# Fitting an antibody to a helix-turn-helix protein

This site poses a problem of mixed chemistry. Its helices, loops and strands place leucines and alanines beside acidic and basic side chains, so a binder must cover greasy surface without stranding charges away from water. The target is a helix-turn-helix type 11 domain-containing protein from Comamonadaceae, possibly just one domain of it, and the binder is an antibody Fv.

Target sequence: MTFVRPPEKTPEKTLEKTPEKTPNLIITLLRAAPDATISELAQKLGKSDSAIERAIRKLRAEGKLTRIGPAKGGRWQVMG

Starting antibody: VH: EVQLVESGGGLVQPGGSLRLSCAASGFDLLFYAMHWVRQAPGKGLEWVASIVKLLDKTSYADSVKGRFTISADTSKNTAYLQMNSLRAEDTAVYYCARLDQGDDHYWGQGTLVTVSS VL: DIQMTQSPSSLSASVGDRVTITCRASQSTDVFVAWYQQKPGKAPKLLIYSNDNLQSGVPSRFSGSRSGTDFTLTISSLQPEDFATYYCQQFLYYPYTFGQGTKVEIK

Predicted starting complex, target first:
């Protein structure tokens, strides 16, 4: 095995329709799957749980996201 | 421009199988909820199945559980509905749609499935 | 599962009338409701999302509201092009169920 995986990003425009930044991608995914957990988002986005928690905390503080229901079994509501 | 194009509909006997395809363009389906919604002739809309491919999340209506399977192939930007053990009550126009809690809603034009002897 | 009970199943009205269509959710949790217009042979068209937000390009005579578990679509002054069938859909809990539909006929 002789290959090293290249760095995470190419600078090309191949992702024109993909959400560009992690907060926008979180919003897109929570609109599609409001019951997604922090752990699921972290695993699939290649981020730590704490990074996702910080992004979500910021989105909540900005009024873009709110939590509905109990801590366990609740879901996200995307504002706006 | 977002477009969804369904194909694979047709006439099939009860107990038969069909696979519907939904070719997506203008977006990467990996990041969005893809849905199948059907409408029997002269009847209302019925949600059938959904997939969020990035999260490996699928959901099904009770009326199709165990018979239908939603999947997606990101390399072809295409969602599928595998329909097995078809019944007369599955006769409908099947729409592919990108739907979410907000305003990003897109629909295909539908493909007709007729289940009849 | 959340059932959406839509009423009336059909109505006839004159151009200029105020038309009200209601969907009732079977559970008292926070539910996002979308409203659609569908004309024969066409896919549904989104009118209202998240209960009361007007979709871009939809005329302002359409509005949505919520009171408890009752969700309402209102057409303030019915126009000839509003002859269609209308559906609600809830978007909080799978299965994302539809109402049964309301056919609006112009007198």
């Amino acid at each position: 095995m002789t290959f090293v995986r290249p760095p995470e990003k190419t600078p090309e425009k191949t992702l024109e329709k993909t959400p560009e930044k992690t907060p926008n991608l979180i919003i897109t995914l929570l609109r599609a799957a409001p019951d997604a957990t922090i752990s699921e988002l972290a695993q699939k986005l290649g981020k730590s749980d704490s990074a996702i928690e910080r992004a979500i905390r910021k989105l909540r503080a900005e009024g873009k996201l709110t939590r509905i229901g109990p801590a366990k079994g609740g879901r996200w509501q995307v504002m706006g | 421009e977002v477009q969804l194009v369904e194909s694979g509909g047709g006439l099939v006997q009860p107990g038969g199988s069909l696979r519907l395809s939904c070719a997506a363009s203008g977006f990467d389906l990996l990041f969005y909820a893809m849905h199948w919604v059907r409408q029997a002739p002269g009847k209302g809309l019925e949600w059938v199945a959904s997939i969020v491919k990035l999260l490996d999340k699928t959901s099904y209506a009770d009326s199709v559980k165990g018979r239908f399977t939603i999947s997606a192939d990101t390399s072809k930007n295409t969602a599928y509905l595998q329909m097995n053990s078809l019944r007369a009550e599955d006769t409908a126009v099947y729409y592919c749609a990108r739907l979410d809690q907000g305003d990003d809603h897109y629909w295909g034009q539908g493909t007709l499935v007729t289940v009849s002897s | 599962d959340i059932q959406m009970t839509q009423s009336p199943s059909s109505l006839s009205a004159s151009v200029g009338d105020r038309v009200t269509i209601t969907c009732r959710a079977s559970q008292s949790t926070d539910v996002f409701v979308a409203w659609y217009q569908q004309k024969p042979g066409k896919a549904p068209k989104l009118l209202i999302y998240s209960n009361d937000n007007l979709q871009s390009g939809v005329p302002s005579r359409f509005s949505g509201s919520r009171s408890g578990t009752d969700f309402t679509l209102t057409i303030s002054s019915l126009q000839p092009e509003d002859f269609a069938t209308y559906y609600c859909q809830q978007f909080l809990y799978y299965p994302y169920t539809f109402g049964q539909g309301t056919k609006v006929e112009i007198k």

All structures and effects on binding here are computed, and none is measured. Numbering runs sequentially along each chain rather than following an antibody scheme. Each mutant is built on and compared with the current lead, initially the starting antibody.

## 1. Heavy-chain position 57

The mutant has tyrosine in place of heavy-chain Lys57, which rests on target Ala36 and forms a salt bridge with target Glu40. For predicted binding, the replacement is severely detrimental. No reliable bound arrangement emerges, so new contacts cannot be described. Losing a positive charge beside an acidic residue is a plausible cause.

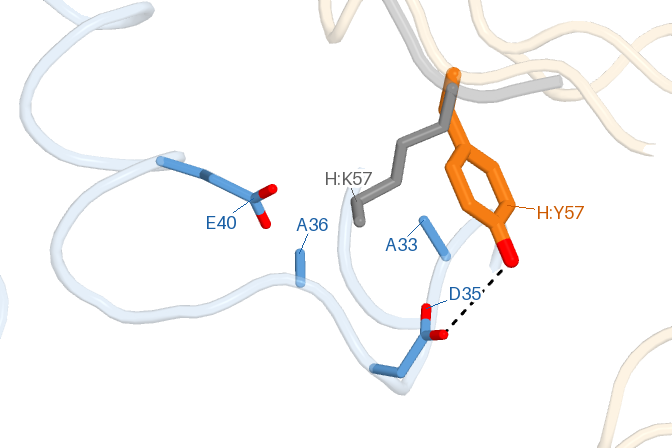
Tyrosine in place of heavy-chain Lys57 near target Ala33, Asp35, Ala36 and Glu40, with the old side chain gray, the new one orange and target residues blue. In every panel, a dashed line is a polar contact in that particular model; the discussion ignores those that don't recur across predictions.

## 2. Heavy-chain position 54

Alanine goes in place of heavy-chain Leu54, which lies against target Leu29 and Lys44. Modelled binding suffers. Alanine only grazes those residues, while heavy-chain Lys57 leaves target Ala36 and heavy-chain Gln101 loses its backbone hydrogen bond to target Arg31. A methyl group is probably too short to cover both the leucine and the lysine's hydrocarbon stem.

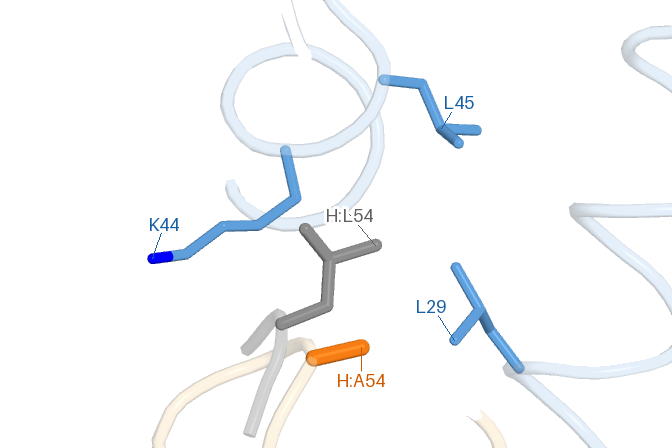
Alanine in place of heavy-chain Leu54, with target Leu29, Lys44 and Leu45.

## 3. Heavy-chain positions 54 and 101

This mutant puts threonine in place of heavy-chain Leu54 and asparagine in place of heavy-chain Gln101. The leucine spans target Leu29 and Lys44; the glutamine lies against target Arg31, bonded backbone to backbone. Predicted binding goes down sharply. Threonine keeps only Leu29, and asparagine merely brushes its surroundings. Both side chains are shorter, so either or both may lack the necessary reach.

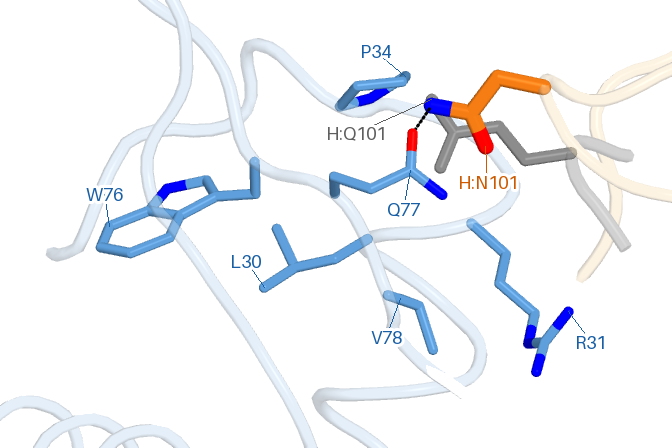
Asparagine in place of heavy-chain Gln101, with target Leu30, Arg31, Pro34, Trp76, Gln77 and Val78.

## 4. Heavy-chain positions 54 and 100

Valine goes in place of heavy-chain Leu54, the partner of target Leu29 and Lys44, and glutamate in place of heavy-chain Asp100, which pairs with target Arg31. Under these replacements, the interface is expected to become much weaker. Glutamate retains the salt bridge, but valine, like threonine, misses Lys44. That again suggests reach matters at position 54, although the longer acid may share the blame.

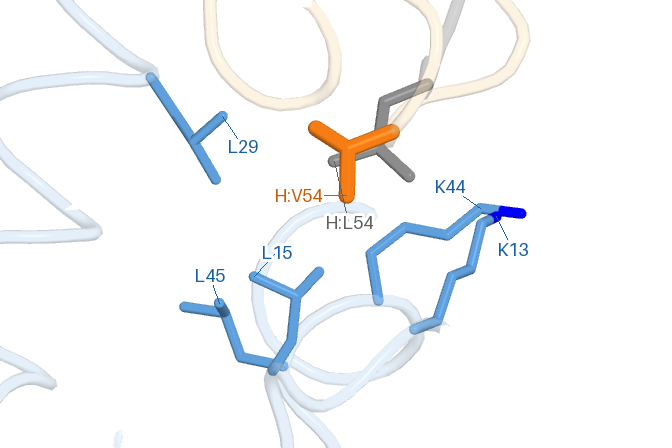
Valine in place of heavy-chain Leu54, with target Lys13, Leu15, Leu29, Lys44 and Leu45.

## 5. Heavy-chain positions 31 and 57

Here tyrosine stands in place of heavy-chain Phe31, which touches target Thr18, Pro19 and Leu25, and arginine in place of heavy-chain Lys57, which meets target Ala36 and Glu40. This mutant is predicted to bind more tightly and becomes the current lead. Tyrosine retains only Leu25. Arginine settles against target Ala33 and forms salt bridges with both Asp35 and Glu40. Its broad charged tip plausibly suits the two acids, but neither replacement is tested alone.

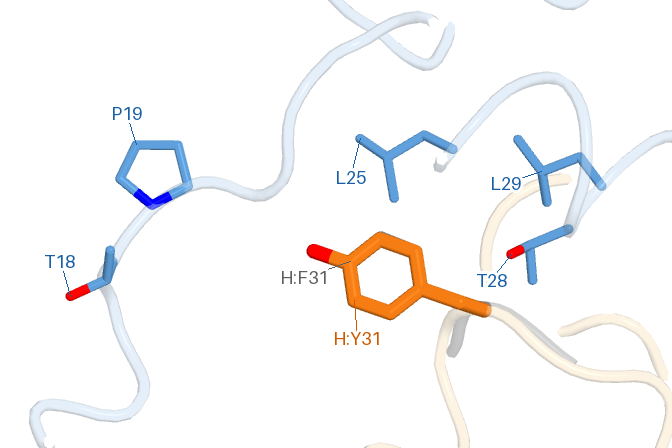
Tyrosine in place of heavy-chain Phe31, with target Thr18, Pro19, Leu25, Thr28 and Leu29.

## 6. Heavy-chain position 33

The replacement is isoleucine in place of heavy-chain Ala33, which sits against target Ala32. For modelled binding, it is strongly detrimental. Isoleucine still touches that alanine, but heavy-chain Leu55 loses target Leu29, and heavy-chain Gln101 loses a hydrogen bond to the backbone of target Trp76. The extra bulk probably props the surfaces apart.

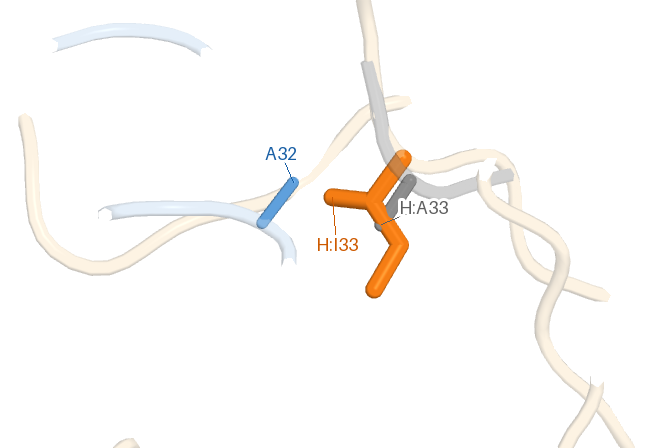
Isoleucine in place of heavy-chain Ala33, with target Ala32.

## 7. Heavy-chain positions 31 and 55

Aspartate goes in place of heavy-chain Tyr31, which covers target Leu25, and phenylalanine in place of heavy-chain Leu55, which contacts target Leu29, Glu40 and Lys44. Predicted binding suffers badly, and no dependable docked structure results. A charge beside a leucine could be costly, as could a rigid ring in a space fitted to leucine; this mutant cannot separate the two.

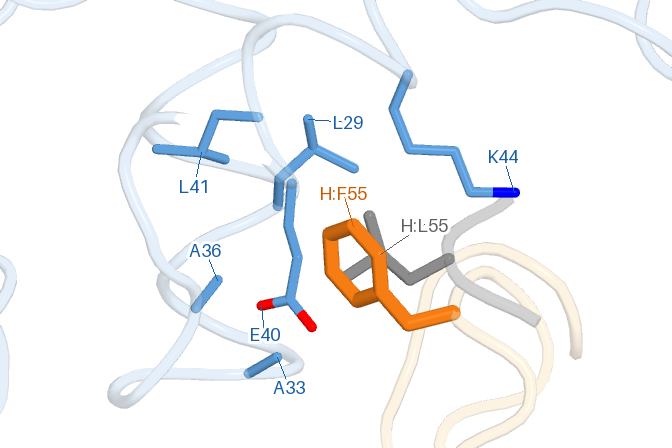
Phenylalanine in place of heavy-chain Leu55, with target Leu29, Ala33, Ala36, Glu40, Leu41 and Lys44.

## 8. Light-chain position 92

This mutant has phenylalanine in place of light-chain Leu92, which leans on target Pro34 and Arg75. Computed binding stays roughly put, and the lead stands. Phenylalanine lies against Arg75, with a backbone hydrogen bond to it, but gives up Pro34. The gain and loss may cancel.

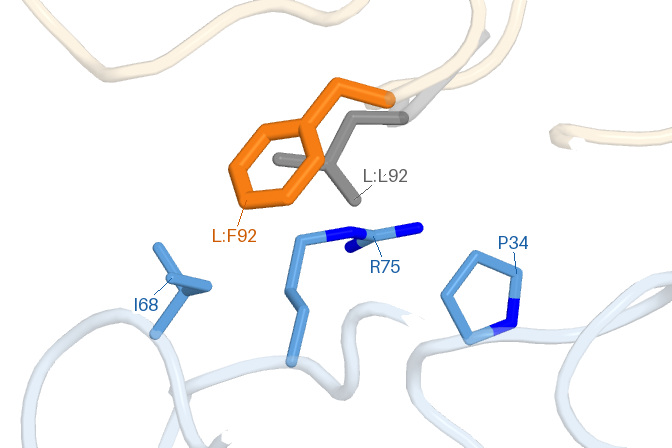
Phenylalanine in place of light-chain Leu92, with target Pro34, Ile68 and Arg75.

## 9. Light-chain position 93

Isoleucine goes in place of light-chain Tyr93, which rests on target Arg75. Under this replacement, the modelled interface becomes weaker. The Arg75 contact survives, but heavy-chain Gln101 loses touch with target Val78. The local contacts do not explain the decline; branching next to the backbone may disturb the loop.

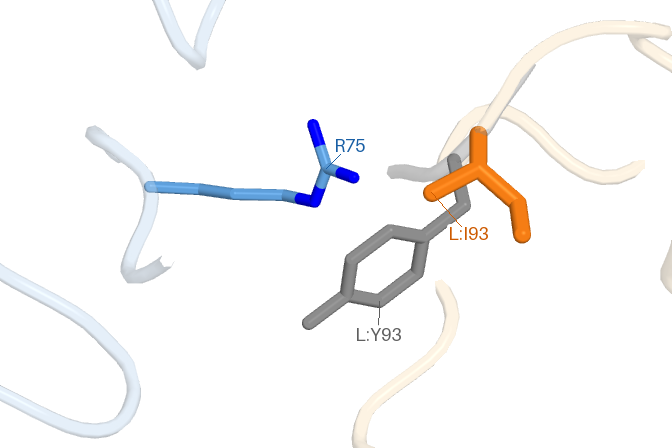
Isoleucine in place of light-chain Tyr93, with target Arg75.

## 10. Heavy-chain position 31, light-chain positions 93 and 94

This mutant carries threonine in place of heavy-chain Tyr31, leucine in place of light-chain Tyr93 and serine in place of light-chain Tyr94. The tyrosines respectively touch target Leu25, touch target Arg75 and hydrogen-bond to the backbone of target Ala32. It is predicted to bind much like the current lead, which stays. Threonine only skims the target, leucine holds Arg75, and serine makes no lasting contact. Light-chain Phe32 gains target Pro34, perhaps offsetting the losses.

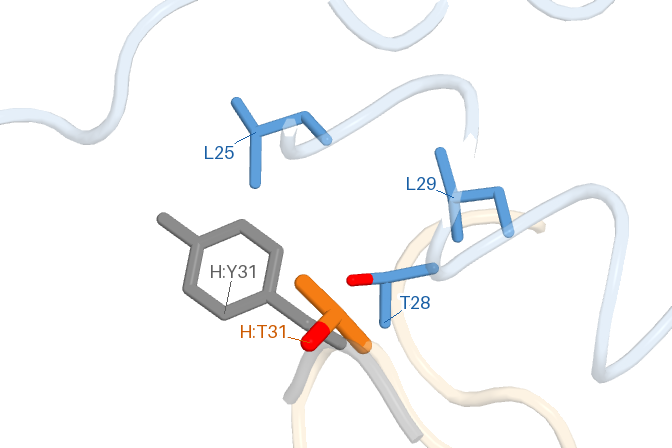
Threonine in place of heavy-chain Tyr31, with target Leu25, Thr28 and Leu29.

## 11. Heavy-chain position 32

Phenylalanine stands in place of heavy-chain Tyr32, which lies against target Thr28. For predicted binding, the replacement is essentially neutral, and it is not kept. The ring makes the same contact, suggesting that the hydroxyl contributes little.

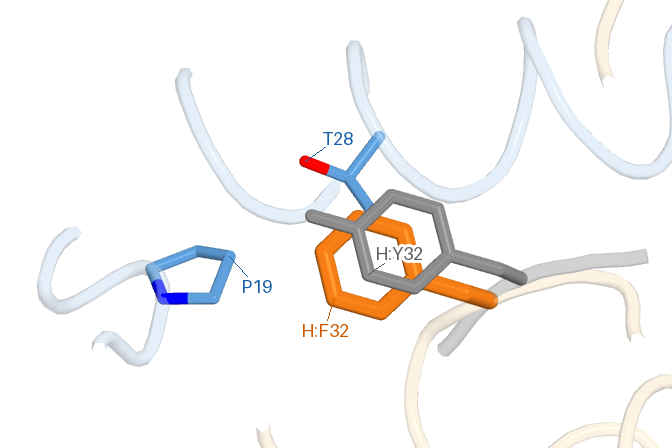
Phenylalanine in place of heavy-chain Tyr32, with target Pro19 and Thr28.

## 12. Light-chain position 32

Isoleucine goes in place of light-chain Phe32, which touches target Ile68 and Gln77. Modelled binding improves, and this mutant becomes the current lead. Isoleucine keeps only Gln77, which heavy-chain Gln101 now reaches too. Removing the ring may let the neighboring heavy-chain loop settle closer to the target strand.

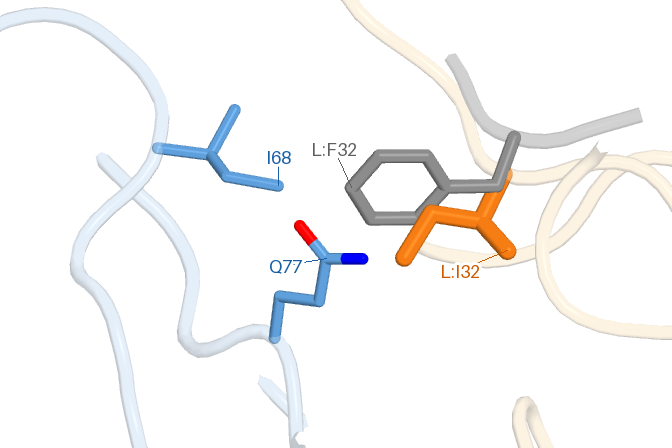
Isoleucine in place of light-chain Phe32, with target Ile68 and Gln77.

## 13. Heavy-chain position 33 and light-chain position 92

The mutant combines glycine in place of heavy-chain Ala33, the neighbor of target Ala32, with phenylalanine in place of light-chain Leu92, which contacts target Pro34 and Arg75 and makes a backbone hydrogen bond to the latter. Predicted binding stays about level, so the lead is unchanged. Phenylalanine spreads across target Pro34, Ile68, Arg75, Trp76 and Gln77, and heavy-chain Gln101 gains a backbone bond to target Arg31. However, the Arg75 hydrogen bond disappears and glycine scarcely meets the target, which may cancel those gains.

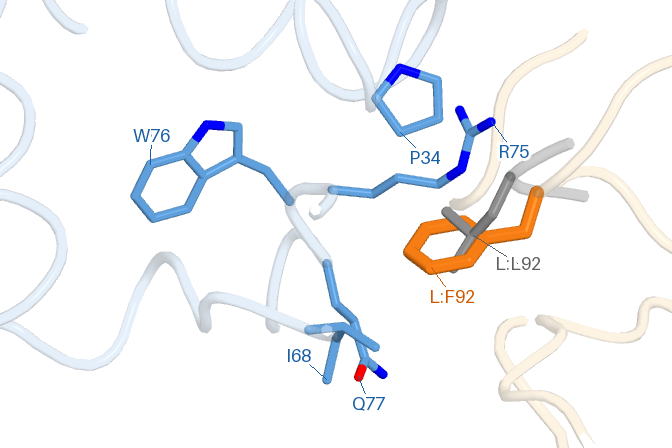
Phenylalanine in place of light-chain Leu92, with target Pro34, Ile68, Arg75, Trp76 and Gln77.

## 14. Heavy-chain position 33, light-chain positions 91 and 92

Glycine in place of heavy-chain Ala33 and phenylalanine in place of light-chain Leu92 return, joined by asparagine in place of light-chain Phe91, which has no persistent target contact. The interface is expected to become stronger, and all three enter the current lead. Phe92 makes the same broad contacts, now with the backbone hydrogen bond to target Arg75 intact. Only Asn91 distinguishes this mutant from the previous one, so it makes the difference in this setting. It has no steady target contact either, and probably acts by adjusting the loop.

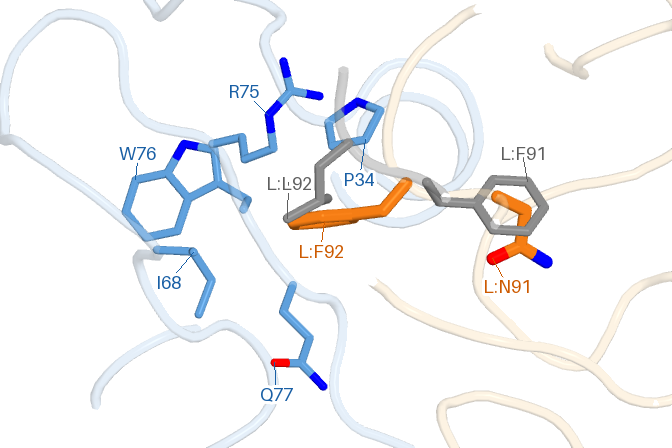
Phenylalanine in place of light-chain Leu92 and asparagine in place of light-chain Phe91, with target Pro34, Ile68, Arg75, Trp76 and Gln77.

## 15. Heavy-chain position 32, light-chain positions 50 and 96

Serine goes in place of heavy-chain Tyr32, alanine in place of light-chain Ser50 and glutamate in place of light-chain Tyr96. The first rests on target Thr28, the second grazes target Val78, and the third grazes target Arg31 and Ala32. This mutant is predicted to bind more loosely. Serine leaves Thr28, neither light-chain replacement holds a contact, and light-chain Tyr94 loses its hydrogen bond to target Ala32. Lost aromatic packing is a plausible cause, though no single replacement can be blamed.

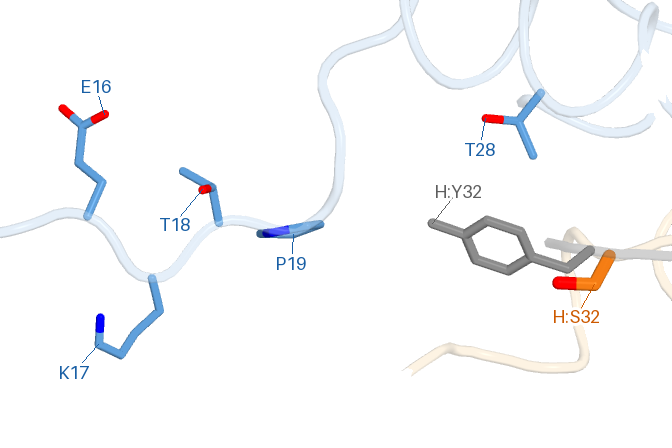
Serine in place of heavy-chain Tyr32, with target Glu16, Lys17, Thr18, Pro19 and Thr28.

## 16. Heavy-chain position 26

Lysine stands in place of heavy-chain Gly26, which has no regular contact with the target. For computed binding, it is about neutral and is not adopted. Lysine brushes target Thr14 and Leu15, while heavy-chain Asp28 and Tyr31 pick up target Thr18 and Pro19, respectively. These peripheral contacts appear to be worth little.

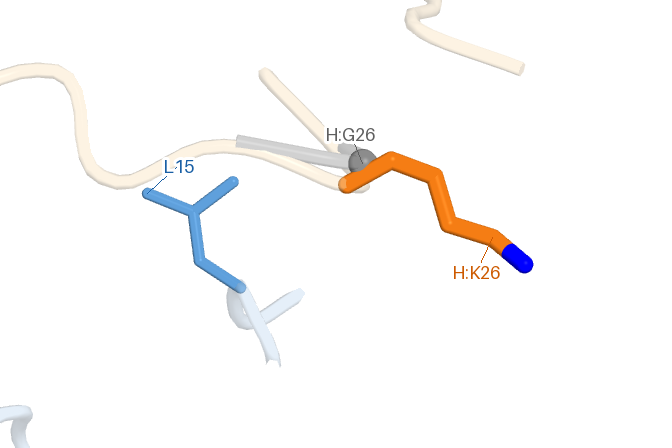
Lysine in place of heavy-chain Gly26 near target Leu15, with the old binder laid onto the new pose.

## 17. Heavy-chain position 57 and light-chain position 92

Histidine goes in place of heavy-chain Arg57, which bridges target Asp35 and Glu40, and tryptophan in place of light-chain Phe92, which covers target Pro34 and the nearby strands. Predicted binding suffers greatly. Histidine hydrogen-bonds to Glu40 but forms neither salt bridge; tryptophan keeps the strand contacts but loses Pro34. Histidine is mostly uncharged at neutral pH, so this echoes the tyrosine result at position 57, although tryptophan may contribute.

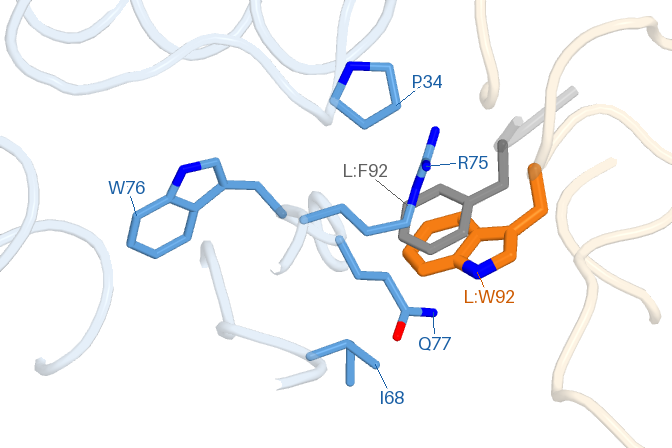
Tryptophan in place of light-chain Phe92, with target Pro34, Ile68, Arg75, Trp76 and Gln77.

## 18. Light-chain position 93

Phenylalanine stands in place of light-chain Tyr93, which lies against target Arg75. Modelled binding stays about where it is, as does the lead. The contact persists, so the hydroxyl seems dispensable.

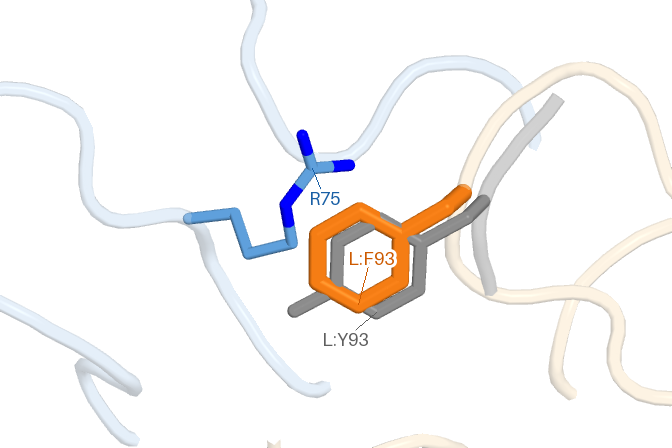
Phenylalanine in place of light-chain Tyr93, with target Arg75.

## What this target wants

The best design is mutant 14, which has a confidently modelled interface and is predicted to bind far better than the starting antibody. It carries heavy-chain Tyr31, Gly33 and Arg57, and light-chain Ile32, Asn91 and Phe92.

Final antibody: VH: EVQLVESGGGLVQPGGSLRLSCAASGFDLLYYGMHWVRQAPGKGLEWVASIVKLLDRTSYADSVKGRFTISADTSKNTAYLQMNSLRAEDTAVYYCARLDQGDDHYWGQGTLVTVSS VL: DIQMTQSPSSLSASVGDRVTITCRASQSTDVIVAWYQQKPGKAPKLLIYSNDNLQSGVPSRFSGSRSGTDFTLTISSLQPEDFATYYCQQNFYYPYTFGQGTKVEIK

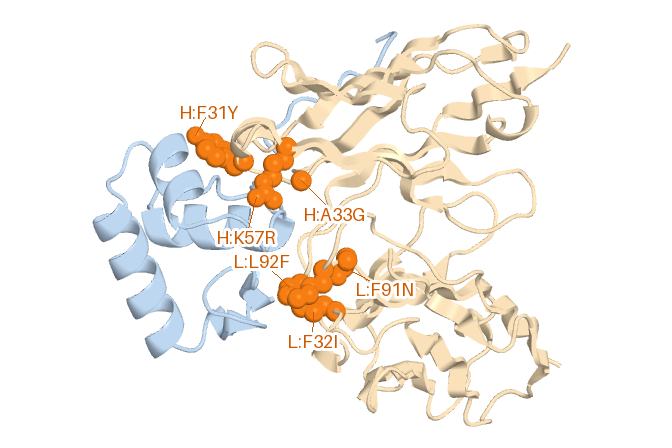
The whole final complex, with the target pale blue, the binder pale orange and side chains that differ from the start as orange spheres.

On the heavy chain, the predictions favor a long, positive side chain at position 57, facing target Asp35 and Glu40. The opposite charges are met by heavy-chain Asp56 at target Lys44, and by heavy-chain Asp100 and Asp103 at target Arg31, though these acids are never varied alone. The favored design also keeps heavy-chain leucines at 54 and 55 over target Leu29 and Lys44, a ring at 32, a tiny residue at 33, and glutamine at 101, which hydrogen-bonds to the target's backbone.

On the light chain, the predictions favor isoleucine at 32 against target Gln77, and phenylalanine at 92, accompanied by asparagine at 91, across target Pro34 and the strands. Either tyrosine or phenylalanine serves at 93 against target Arg75.

They argue against shortening heavy-chain Leu54, adding bulk at heavy-chain 33, removing the charge at heavy-chain 57, or putting isoleucine at light-chain 93.